# A minibinder against a three-helix bundle domain

The target was a protein from an unclassified Pseudarthrobacter, or possibly one domain of it, containing a three-helix bundle dimerization domain.

Target sequence: MSDDPKEPLVLRLVERLAASYPELPRDHIEGVVAEEYDVLDHHARIRTYIPILVERSAWNRLHREGTRLSP

The starting design was a helical minibinder of 79 residues: PSRLERARRIIKRYLRKLARRGKRGEKAMRAVEIMGNQVLNGVEPSPEILEEYRRLVEAMPPDIFEIVREFGKEIAAVQ

Predicted structure:
Amino acid sequence: MSDDPKEPLVLRLVERLAASYPELPRDHIEGVVAEEYDVLDHHARIRTYIPILVERSAWNRLHREGTRLSP
Amino acid sequence: PSRLERARRIIKRYLRKLARRGKRGEKAMRAVEIMGNQVLNGVEPSPEILEEYRRLVEAMPPDIFEIVREFGKEIAAVQ
């Protein structure tokens, strides 16, 4: 996770995700969030919406990983 | 084509794609319209619009959300 000026927002969404996936390593959750931020570009004109998209995308990805562990 | 023309083409393409999903795509079409308005007109969302956007995203089926995520990637690249 970088030292981005938006770090407090990222910390809170990581904490929400970690509450949903308490058995996952925090570093893994942070990595997924960082990857989704990189995909969506923090400097875009849609910047205000980026944290919402990132959180939902990260949640979906982590949910699929939990489902995959069952086969 | 200009930046705004490229943005309009992307917005139209994704609105069409979501319209083909019928009622399942309606919330996502609204989300695309909200983001598109900011890109085209530079209007920052009110707290009420941002809250609406959050509810739309939370309510989307995962497959519909993926379309909106791809829109976000494409529209961000026009910047």

The target's site combined a loop (H43 to T48) with helical surface on either side, including nonpolar V39, L40, I52 and L53, aromatic Y49, and charged E36, E55 and R56. All structures and binding effects here came from computation rather than measurement. Each variant was compared with its parent, the best design up to that point. Mutations always refer to the binder.

## Helix 4 and its neighbors

The F65L, E66H variant was predicted to be less able to bind. Binder F65 had rested against target L53, R56 and S57, while E66 had no steady partner. No reliable pose emerged. Leucine may have covered that patch poorly, though the two mutations could not be separated.

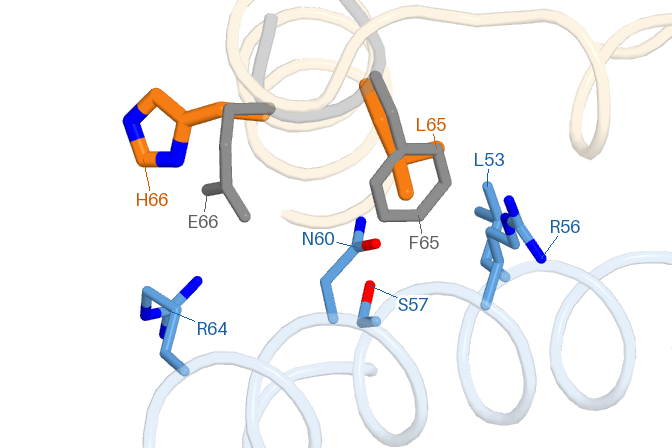
F65L and E66H near target L53, R56 and S57, with old side chains gray, new ones orange and target residues blue. In every panel, a dashed line is a polar contact in that particular model; only those that persist from model to model count as bonds in the text.

For E44L with K73F, the computed verdict was strongly destabilizing for binding. Binder E44 had only grazed target T48, and K73 had lain against target V39. Both charged side chains became hydrophobic, and the variant could not be placed with confidence.

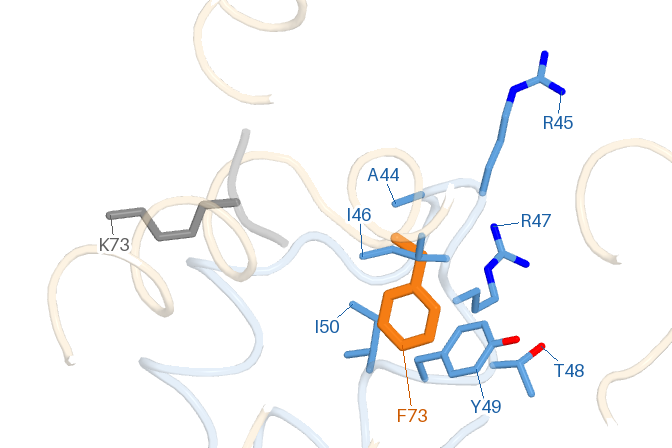
K73F, overlaid on the parent's pose, with target residues A44 to I50.

P62D was expected to improve binding greatly. Proline, at the start of helix 4, had just brushed target R56 and N60. Aspartate formed a salt bridge with R56, a likely source of the gain, and it also generally suits a helix's first turn. Other contacts shifted, with binder K73 now reaching target L40. This variant became the parent.

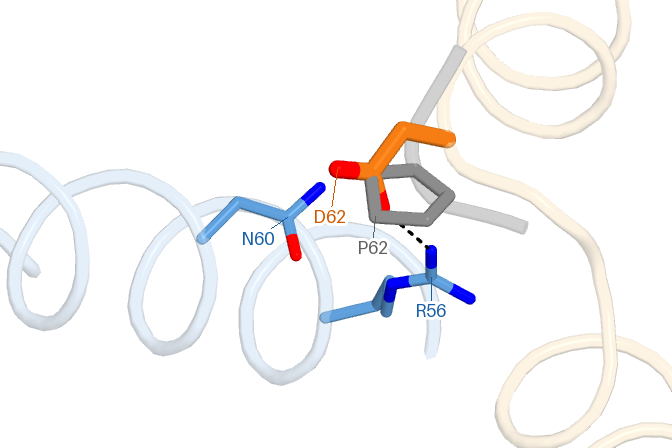
P62D with target R56 and N60.

## The surface around target Y49

M35F with M60K was predicted to be very unfavorable for binding. Binder M35 had touched target Y49, and the backbone of M60 had hydrogen-bonded to target R56. No dependable pose remained. A rigid ring might have crowded Y49, or lysine might have repelled R56.

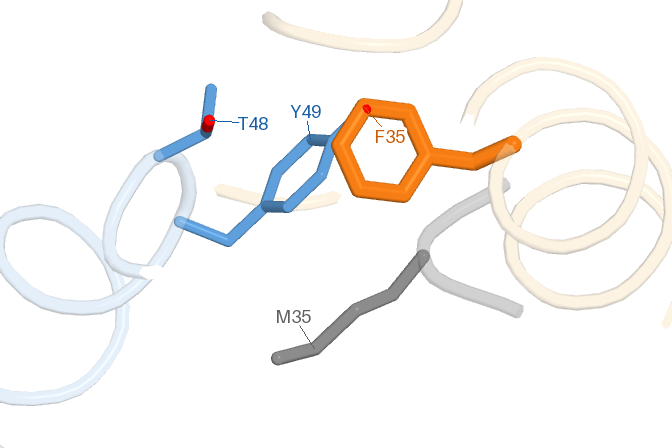
M35F, overlaid on the parent's pose, with target T48 and Y49.

The Y53L variant was thought to be far less able to bind. The binder's tyrosine had nestled against target Y49, I52 and L53, and with leucine the complex had no convincing arrangement. This single mutation suggested that the patch needed a broad ring, beyond hydrophobicity alone.

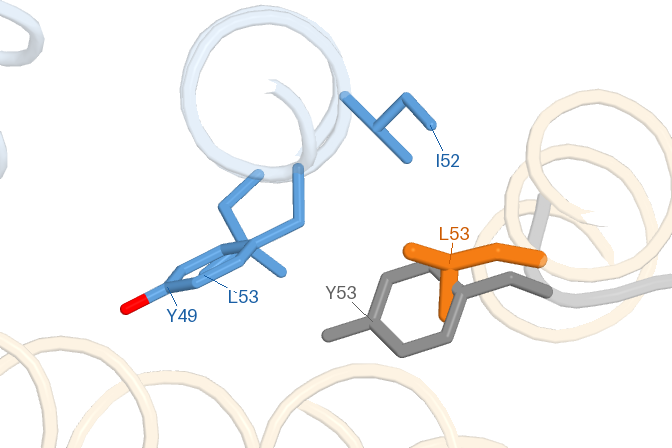
Y53L with target Y49, I52 and L53.

P45V, E58F and R69N together were modelled as strongly destabilizing for binding. Binder P45 had sat against target T48 and Y49, E58 had skimmed target R56, and R69 had made a salt bridge to target E36 and a hydrogen bond to S57. Short, neutral asparagine could not supply that bridge, but any of the three might explain why the pose became uncertain.

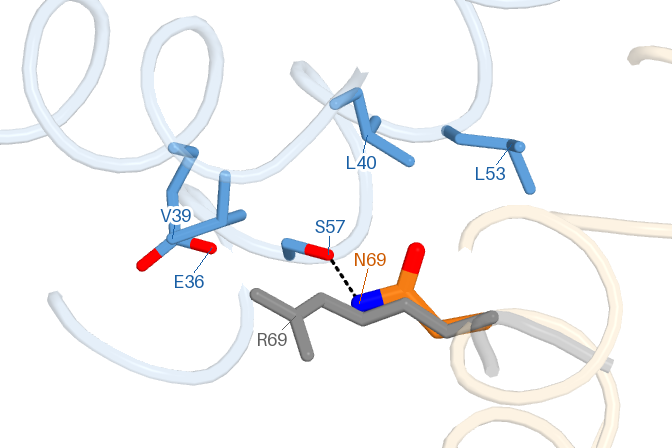
R69N with target E36, S57 and nearby residues.

Y53F with A76L was expected to improve binding. Phenylalanine kept the tyrosine's contacts with target Y49, I52 and L53, so the hydroxyl appeared dispensable. Leucine preserved the alanine's backbone hydrogen bonds to target R45 and I46, and exchanged contact with A44 for packing against I46 and Y49. Greater hydrophobic burial plausibly helped, although neither mutation was tested alone. Both were carried forward.

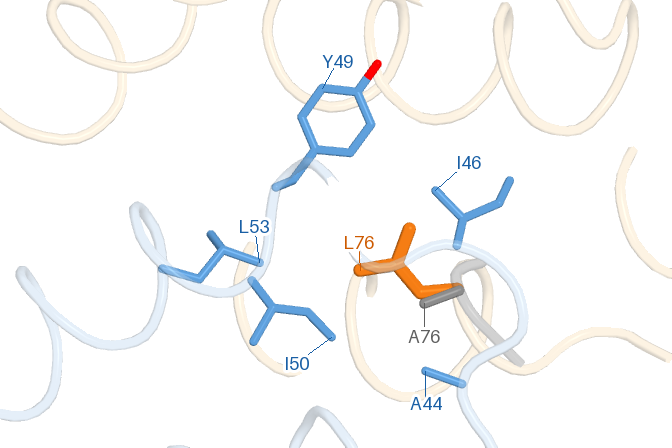
A76L with target A44, I46 and Y49.

## Contacts from helices 2 and 4

R3L, I34V and F65H in combination were predicted to be highly unfavorable for binding. Binder R3 had been near the like charge of target R45, I34 had touched target Y49, and F65 had covered target L53, R56 and S57. The variant found no clear pose. Any relief of repulsion may have been outweighed by the shorter valine or the more polar histidine.

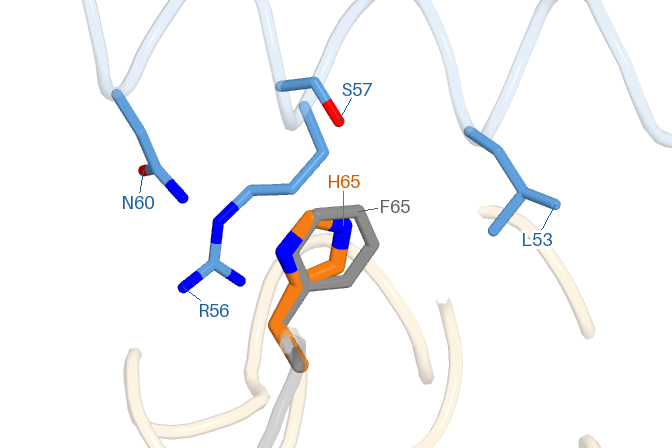
F65H with target L53, R56, S57 and N60.

The F65Q, L76I, A77S variant was thought to be much less able to bind, and its placement was uncertain. It altered the binder's phenylalanine over target L53, its leucine against target I46 and Y49, and an alanine at the edge of the target loop. Every replacement of F65 had accompanied a predicted loss, though always alongside other mutations.

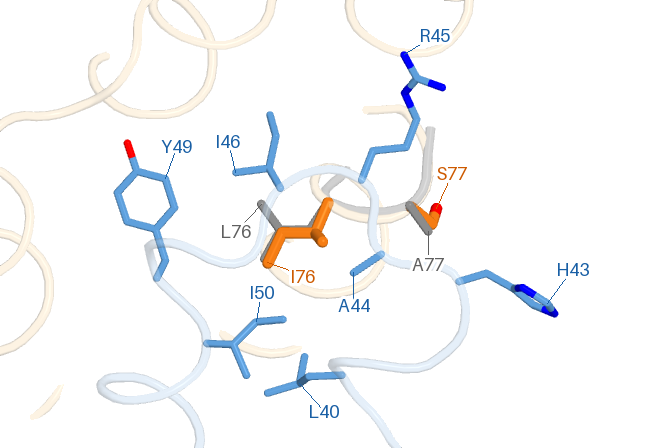
L76I and A77S, overlaid on the parent's pose, with target H43 to I46 and Y49.

For A28G, Q38H and V43G, the computed verdict was stabilizing for binding. Like the glutamine before it, binder H38 lay against target I46 and Y49 and hydrogen-bonded to Y49. Positions 28 and 43 made no steady contact before or after. Binder E44 gained a hydrogen bond to target T48, perhaps because the neighboring glycine let the loop adjust. No mutation could be credited individually, and all three entered the parent.

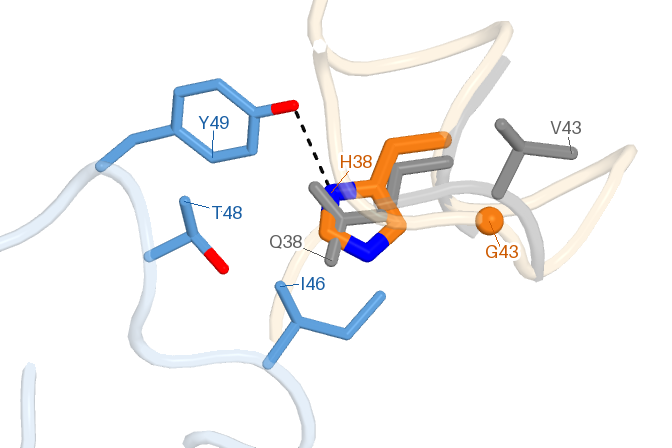
Q38H and V43G with target I46, T48 and Y49.

## Helix 4 beside target V39 and N60

K73Y was expected to weaken binding sharply. Tyrosine touched target V39 and L40 just as lysine had, so the contacts did not explain the loss.

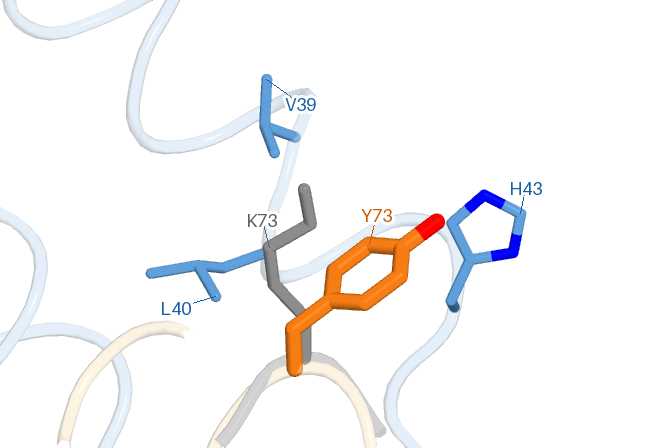
K73Y with target V39, L40 and H43.

K73W was also predicted to be very unfavorable for binding. Tryptophan left target V39 and L40, lay against Y49 and L53, and hydrogen-bonded to the backbone of I46. Binder I34 and H38 lost their packing on target Y49, and E44 lost its bond to target T48. New contacts thus came at the cost of established ones. All three aromatic replacements were consistent with a preference for lysine's flexibility or charge.

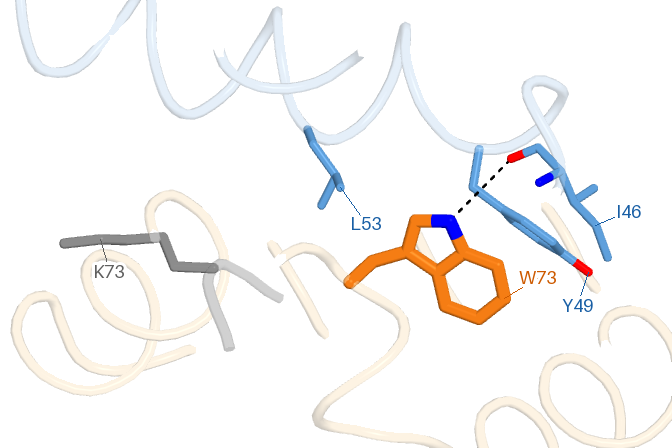
K73W with target I46, Y49 and L53, the parent overlaid on the new pose.

The E66Y variant was thought to be about as able to bind as its parent. Glutamate had made only glancing contact with target N60, whereas tyrosine hydrogen-bonded to it, and the backbone of binder V78 bonded to target R45. Such peripheral bonds may gain little over bonds to water. The mutation was not kept.

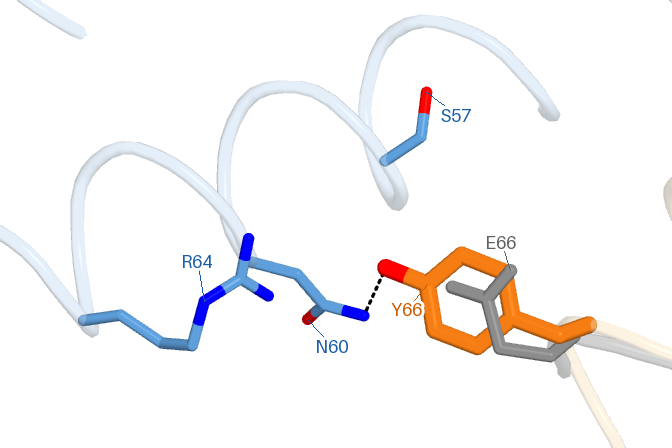
E66Y with target S57, N60 and R64.

## The target loop and R56

E44L, P45W and K73Y together were modelled as severely destabilizing for binding, with no trustworthy pose. Leucine could not make the glutamate's hydrogen bond to target T48, and bulky tryptophan replaced the compact proline against target T48 and Y49. K73Y, beside target V39 and L40, had already been costly alone, so the loop mutations' share was unclear.

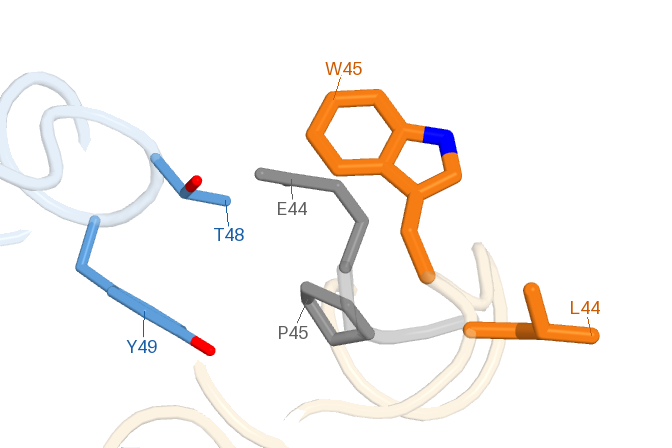
P45W and E44L, overlaid on the parent's pose, with target T48 and Y49.

L76G was expected to weaken binding greatly. Glycine lost both the leucine's packing on target I46 and Y49 and its backbone bonds to R45 and I46. Binder H38 and V39 also parted from target I46. The side chain probably held this stretch of backbone against the target loop, and glycine's flexibility may have loosened it further.

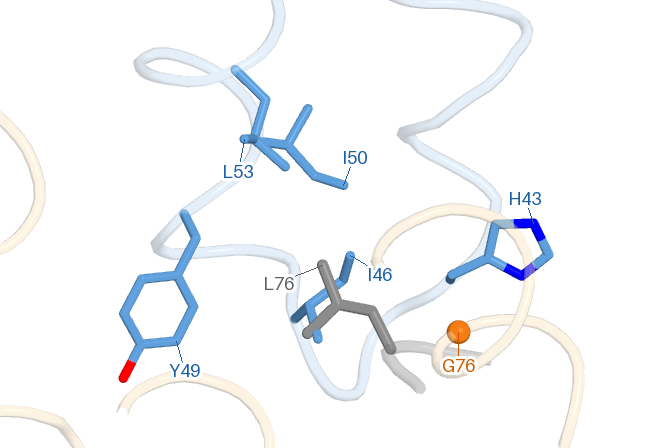
L76G with target I46, Y49 and nearby residues.

R3Y, I34L and D62Q were jointly predicted to be very unfavorable for binding. Binder position 3, by then without a steady partner, gained contact with target R45, but L34 hardly reached target Y49. Q62 rested against target N60, and the salt bridge to R56 was gone. That loss fitted the earlier result for P62D, although it was not isolated here.

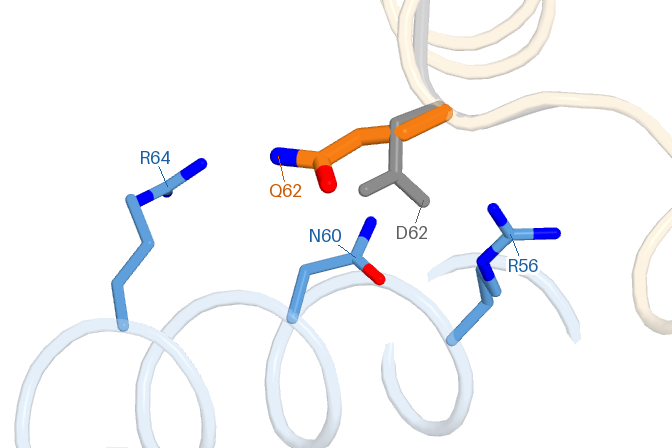
D62Q with target R56, N60 and R64.

## What the target wants from a binder

The best design carried A28G, Q38H, V43G, Y53F, P62D and A76L. It was predicted to bind far better than the starting design, with a confidently modelled interface.

Final sequence: PSRLERARRIIKRYLRKLARRGKRGEKGMRAVEIMGNHVLNGGEPSPEILEEFRRLVEAMPDDIFEIVREFGKEILAVQ

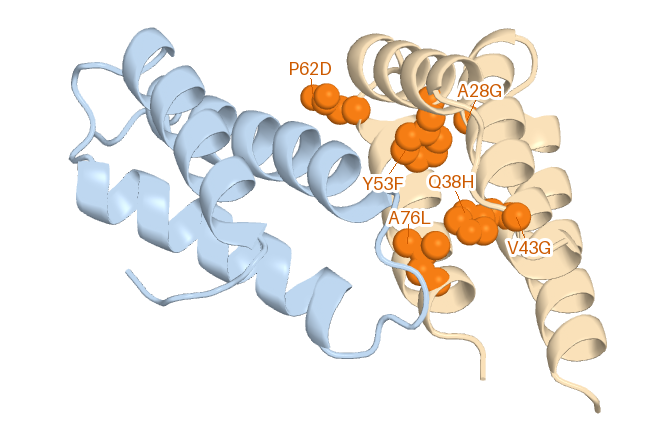
The final complex, with the target pale blue, the binder pale orange and side chains that differ from the start as orange spheres.

The predictions favored close packing around target I46, Y49, I52 and L53, flanked by complementary charges. Single mutations gave the clearest evidence: an aromatic ring at binder position 53, aspartate at 62 facing target R56, lysine at 73 over target V39 and L40, and a nonpolar side chain such as leucine at 76, where the backbone paired with the target loop.

Combined mutations gave weaker support for keeping binder F65 over target L53, R69 opposite target E36, I34, M35, H38 and P45 around target Y49, and E44 bonded to target T48. The predictions argued against aromatics at binder position 73, leucine at 53 and glycine at 76, and against adding contacts at the expense of the packing around target Y49.